Side-chain changes in a minibinder for an Rpn family nuclease

Target sequence: MEPLNKLTADGACRIVFSNDVSFASFYNAAIFEGKQIIHPDRLVRYENDISFIINDSKRAEDKKRRRDIVVKSDINGIYCILGIEHQSSIDETMVIRCGIYEMLEYLKQAENKEYKRLVPQIIVVLYTGPKKWNGPVKLSDYFEIPEELKKYLNDWKIILVDVKEMDTSKIKDEQTRYFIEAIQAMYKGSYEDLKRLKRMKKENFLYAA

Starting binder sequence: MSEEEELTEEEEEAIEARLEELKSEFFSLFIRIYEVDKRIRRAGPNASPEDQAEFDELMRELGETLAEIKRLRQ

A model of the two together, with the target as the first chain:
Amino acid sequence: MEPLNKLTADGACRIVFSNDVSFASFYNAAIFEGKQIIHPDRLVRYENDISFIINDSKRAEDKKRRRDIVVKSDINGIYCILGIEHQSSIDETMVIRCGIYEMLEYLKQAENKEYKRLVPQIIVVLYTGPKKWNGPVKLSDYFEIPEELKKYLNDWKIILVDVKEMDTSKIKDEQTRYFIEAIQAMYKGSYEDLKRLKRMKKENFLYAA
Amino acid sequence: MSEEEELTEEEEEAIEARLEELKSEFFSLFIRIYEVDKRIRRAGPNASPEDQAEFDELMRELGETLAEIKRLRQ
Repeated sequence: MEPLNKLTADGACRIVFSNDVSFASFYNAAIFEGKQIIHPDRLVRYENDISFIINDSKRAEDKKRRRDIVVKSDINGIYCILGIEHQSSIDETMVIRCGIYEMLEYLKQAENKEYKRLVPQIIVVLYTGPKKWNGPVKLSDYFEIPEELKKYLNDWKIILVDVKEMDTSKIKDEQTRYFIEAIQAMYKGSYEDLKRLKRMKKENFLYAA
Repeated sequence: MSEEEELTEEEEEAIEARLEELKSEFFSLFIRIYEVDKRIRRAGPNASPEDQAEFDELMRELGETLAEIKRLRQ
């Protein structure tokens, strides 16, 4: 067994959510209010090949990988593509990047003569960073728009799930629930810590719980 | 006491670096626990005492890591 003494949040999330039970349990809690819509035994991995379309060397490096966990979910006989995009920090361009990736995937499908209809897709942005997310969550967050034009704007939105705010009682799988709860415990009082930095100096890290 | 209870920039950097180390340790410990737990669950009644002991030790280490993170944030 190789030691894992430098694992990042991104690496941990990728390992956990590559498990079908964990993926389904997370999605059901985050998107479907705990209803069991996504079933682990119906998940099919979908190849993530956006690198040939985006040609973004930063994404090829590892800072942030287009996650790749894409599943078929039989909802009323309709297959859907579902994905998780992990973020450990606030990315001001996230709305735009998700929009590009989703539209390029639809374009790839539309150009494939074997598709009769597009397969709908949903991407959830899983944010595990310490700060409250204060970046854009919809396209209209990037600009002011004249009132006369508002009704014509396709106001692209992301689905943002801040791990710190998840209701873990909705997560059915024990290992997945524990993962989220442990991350929440790690960040417990993070905003309170900003107020307490002065006191922490006085304690000199000698305090043992 | 000279009072500005404001942390210096250098002291803030040291705390942040330590928290990043502990966060990395936390994720590493959690994944090790996750893998050991899978072995235990897969083995069922035949789970080895060695795997149980490893799980228990890793859980203790995770608890210590969380306690230190909490202490640094108080």

The target is an Rpn family recombination-promoting nuclease/putative transposase from Faecalibacillus intestinalis, or possibly one domain of it. The 74-residue binder meets a largely helical site with two helices of its own. In helix 1, Phe26, Phe27, Phe30 and Ile31 cover a nonpolar patch that includes target Ala12, Phe179, Ile183 and Met186. On one side, binder Ser24 and Ser28 hydrogen bond to the backbone of target Leu7; on the other, binder Asp37 and Arg41 reach target Gln175 and Glu174. Helix 2 touches the region around target Met186.

All structures and changes in binding described here are computed, not measured. Each mutant is made from the best design so far and compared with it.

1. S28D is predicted to destabilize the complex. Ser28, in helix 1, lies against target Leu4 and Asn5 and hydrogen bonds to the backbone of Leu7. Aspartate only grazes these residues, and the binder shifts. A carboxylate cannot donate a hydrogen bond and is costly to shield from water, so it probably suits this spot less well than a small hydroxyl group. Serine stays.

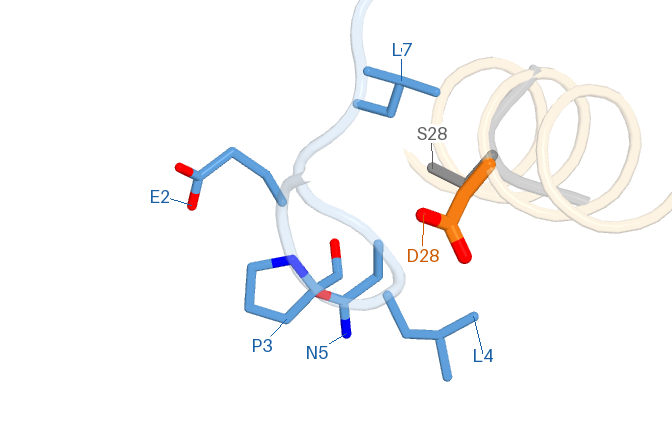
S28D near target Leu4, Asn5 and Leu7, with the old binder laid onto the new pose; in all close-ups the old side chain is gray, the new one orange and target residues blue. The close-ups each come from a single predicted structure, whose polar contacts are dashed; the text goes by what most predictions agree on, which may be fewer bonds.

2. The calculation strongly disfavors F27Q. Phe27 sits in the middle of the helix 1 contact face, against target Leu7, Thr8, Ala9, Ala12, Phe179, Ile183 and Met186. With glutamine, the model cannot place the binder reliably. A flexible amide is likely a poor substitute for a broad ring on this mostly nonpolar surface, and the change is dropped.

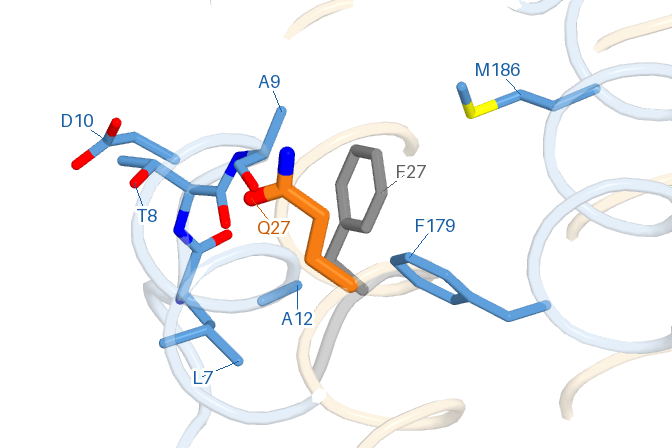
F27Q laid onto the earlier pose, near target Leu7, Ala9, Ala12, Phe179 and Met186.

3. Q74R leaves predicted stability about the same. Neither glutamine nor arginine at the binder's C terminus keeps in contact with the target, so the added charge has no partner there. Elsewhere, binder Leu62 meets target Leu194 without evident benefit. Gln74 is retained.

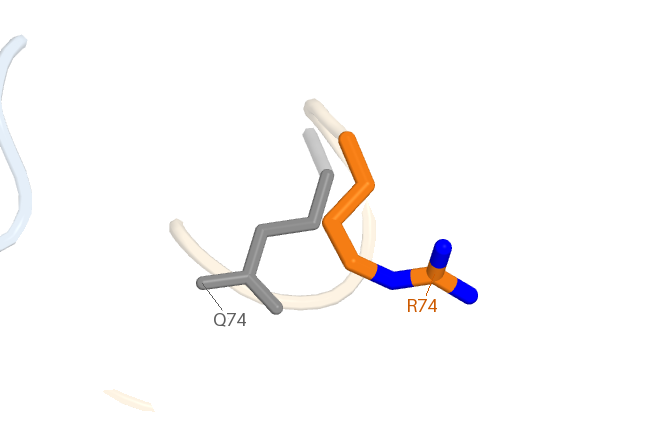
Q74R, with no target residue near enough to draw.

4. F26N comes out far behind in the prediction. The Phe26 ring in helix 1 rests on target Ala182, Ile183 and Met186, whereas the asparagine mutant has no dependable modelled position on the target. Asparagine is small, polar and a weak helix former, so it may both uncover the patch and loosen the helix. Phenylalanine remains.

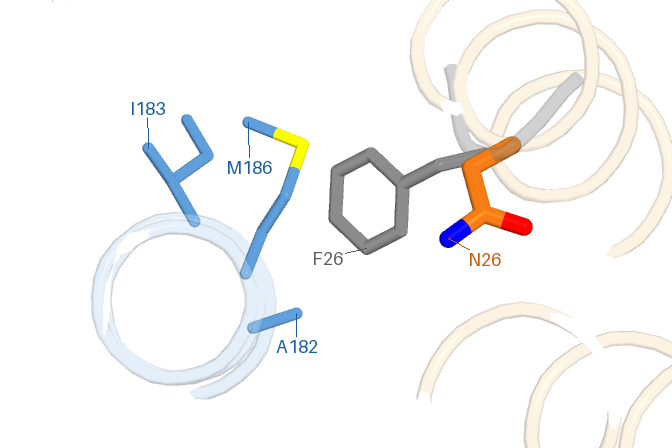
F26N laid onto the earlier pose, beside target Ala182, Ile183 and Met186.

5. With R71K, the calculation shows essentially no change. This helix 2 position has no lasting target contact with either side chain, and the exchange preserves the positive charge. It is not carried forward.

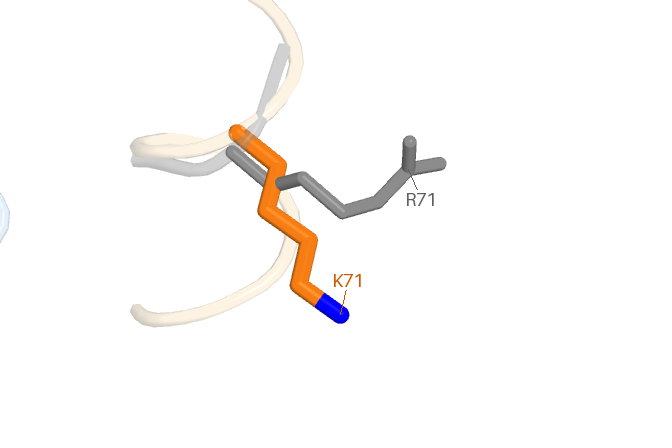
R71K, with no target residue within drawing range.

6. I15V comes out level in the prediction. Binder Ile15 lies in helix 1 away from the interface, as does the valine that replaces it. The binder moves and its Leu66 reaches target Leu194, but to no net effect. The starting sequence is still the best design so far.

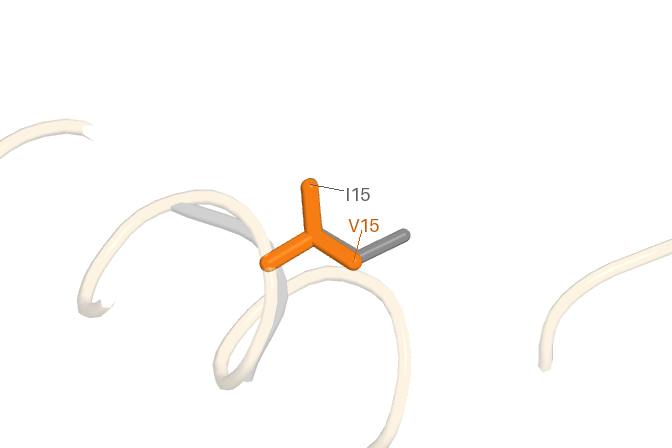
I15V in the binder, with no target residue close enough to show.

7. M59F is predicted to stabilize the complex. Met59, in helix 2, has no consistent contact with the target, but phenylalanine lies against target Leu197 and Lys198. A rigid ring can cover both a leucine and the hydrocarbon stem of a lysine, which plausibly extends the buried surface. The binder also shifts, and its Lys70 gains a hydrogen bond to the backbone of target Gly189. This mutant becomes the best design so far.

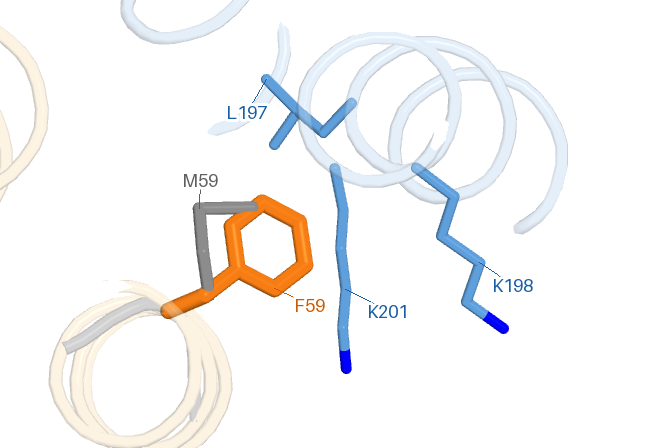
M59F near target Leu197, Lys198 and Lys201, with the old binder laid onto the new pose.

8. F27Y is favored by the calculation. Tyrosine keeps the ring's contacts with target Thr8, Ala9, Ala12, Phe179, Ile183 and Met186, though not with Leu7. In helix 2, binder Leu62 now meets target Leu194 and binder Leu66 meets Gly189 and Ser190, while the Lys70 hydrogen bond is lost. No hydrogen bond appears for the new hydroxyl, so the local contacts do not explain the gain; a better seating of helix 2 may contribute. F27Y is kept alongside M59F.

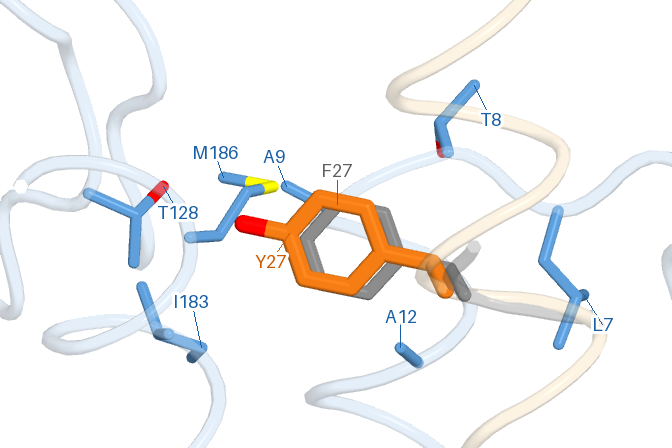
F27Y among target Leu7, Thr8, Ala9, Ala12, Thr128, Ile183 and Met186.

9. Y27R is predicted to destabilize the complex severely. The tyrosine ring lies on target Ala9, Ala12, Phe179, Ile183 and Met186, and replacing it with arginine leaves the binder's placement uncertain. Arginine has length but would bring a charge into nonpolar surroundings. Taken with the glutamine mutant, this suggests that the position calls for an uncharged aromatic ring. Tyr27 stays.

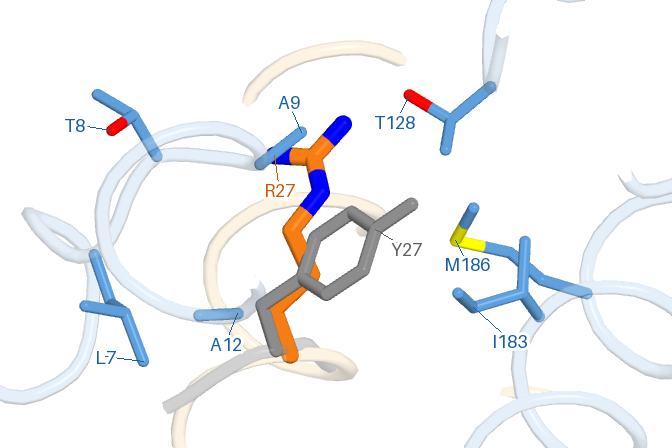
Y27R among target Leu7, Thr8, Ala9, Ala12, Thr128, Ile183 and Met186.

10. R41N comes out behind in the prediction. Arg41, late in helix 1, forms a salt bridge with target Glu174 and leans on Gln175. Asparagine is neutral and much shorter, and only brushes Gln175. The loss of reach and charge probably accounts for the result, and arginine is retained.

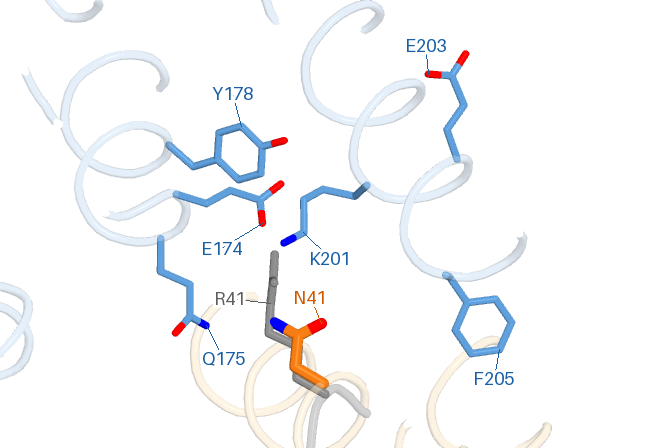
R41N near target Glu174, Gln175, Tyr178, Lys201 and Phe205.

11. The calculation is indifferent to I40L. Ile40, in helix 1, makes only glancing contact with target Asn204, whereas leucine rests against Phe205. Trading one branched hydrocarbon for another at this margin of the site apparently matters little, even with the new contact. The change is not adopted.

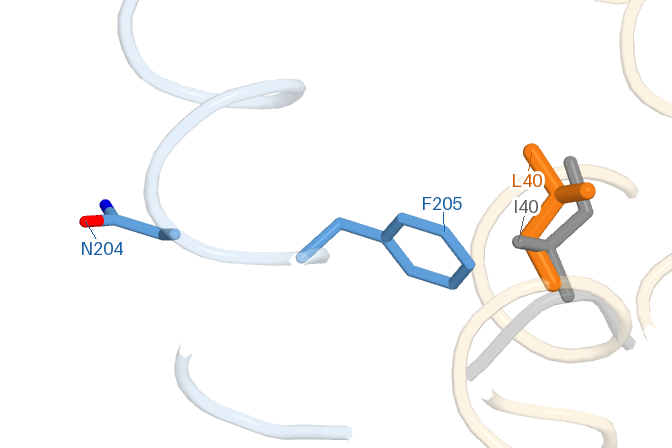
I40L beside target Asn204 and Phe205.

12. G63I comes out ahead in the prediction. Gly63, in helix 2, has no side chain and scarcely reaches target Tyr191 and Leu194. Isoleucine settles against Leu194, which binder Phe59 no longer touches. Elsewhere, binder Ile33 meets target Lys201, and binder Phe55 and Asp56 engage Lys202, the aspartate through a salt bridge. Filling the gap with a hydrocarbon likely helps, and removing a glycine may also steady the helix. G63I joins M59F and F27Y in the best design so far.

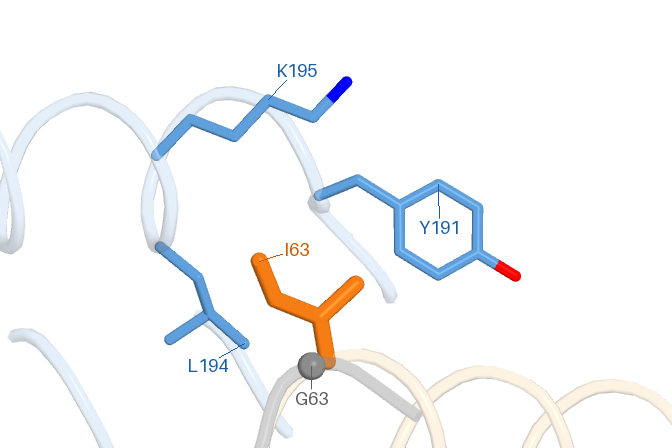
G63I near target Tyr191, Leu194 and Lys195.

13. D37L is strongly disfavored by the calculation. By this stage Asp37, in helix 1, hydrogen bonds to target Gln175, forms a salt bridge with Lys201 and touches Phe205. Leucine keeps only a nonpolar contact with Lys201. Nearby contacts rearrange: binder Asp56 pairs with Lys201, while binder Arg41 leaves Phe205 and binder Phe55 leaves Lys202. The carboxylate seems to tie together two parts of the target in a way that a hydrocarbon of similar size cannot. Asp37 remains.

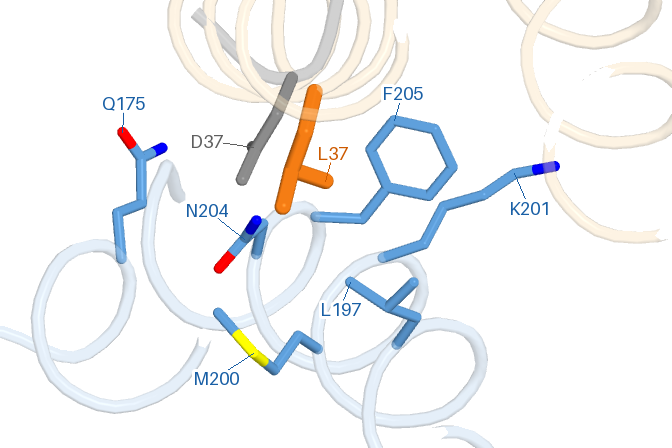
D37L near target Gln175, Lys201, Asn204 and Phe205.

14. S28T makes little difference to predicted stability. Ser28 now hydrogen bonds to the backbone of target Asn5 and Leu7. Threonine gives up the Asn5 bond, keeps the one to Leu7 and adds packing against Leu4. Unlike aspartate, it preserves a neutral hydroxyl, which may be why it is tolerated. Serine is kept.

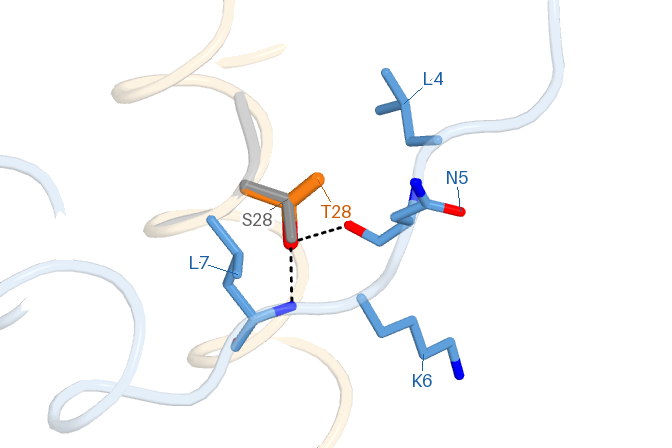
S28T beside target Leu4, Asn5, Lys6 and Leu7.

15. R60D is neither favored nor disfavored by the calculation. Arg60, in helix 2, holds no regular target contact, while aspartate forms a salt bridge with target Lys198. Binder Phe59 regains target Leu194, but it and binder Ile33 lose Lys201. Those losses may offset the ion pair, or the pair may be worth little in competition with water. The change is left out.

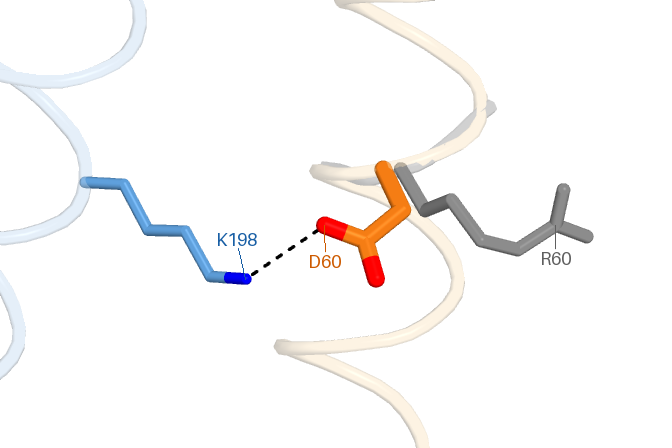
R60D beside target Lys198.

16. For R32Q, the prediction is practically unchanged. Although it neighbors interface residues in helix 1, position 32 keeps no target contact as either arginine or glutamine, so removing the charge breaks no pairing with the target. Arg32 stays.

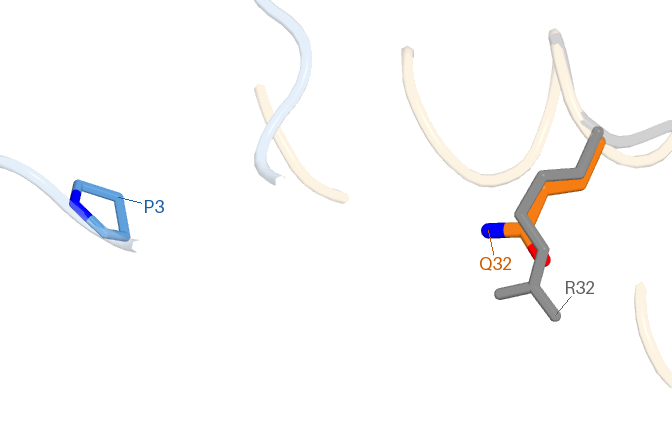
R32Q near target Pro3.

The best design overall carries F27Y, M59F and G63I. It comes out far ahead of the starting binder in the prediction, and its interface is modelled with confidence.

Final binder sequence: MSEEEELTEEEEEAIEARLEELKSEFYSLFIRIYEVDKRIRRAGPNASPEDQAEFDELFRELIETLAEIKRLRQ

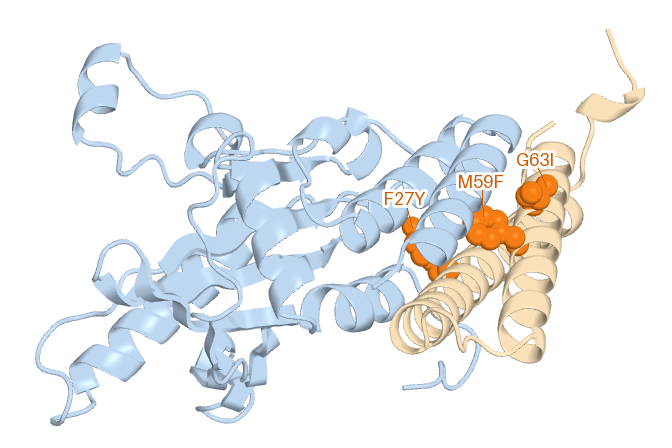
The final complex, with the target in pale blue, the binder in pale orange and the side chains that differ from the start as orange spheres.

For this target, the predictions favor aromatic rings at binder positions 26 and 27, covering the nonpolar surface around target Ala12, Ala182, Ile183 and Met186. Phenylalanine serves at 26, and tyrosine is preferred to phenylalanine at 27. Binder Phe30 and Ile31 extend this core in the model, although neither is varied here. Along helix 2, the calculation favors nonpolar bulk: phenylalanine at 59 against target Leu197 and Lys198, and isoleucine at 63 against Leu194.

Around this core, the favored residues are a small hydroxyl side chain at 28 for the backbone of target Leu7, aspartate at 37 for Gln175 and Lys201, and arginine at 41. That arginine pairs with target Glu174 in earlier models but lies on Asn204 and Phe205 in the final one, so its reach may count as much as its charge.

The predictions argue against trading either core ring for an amide or charged side chain, and against aspartate at 28, leucine at 37 or asparagine at 41. They show little to gain from the changes tried away from the interface, or from an isolated new contact at its rim.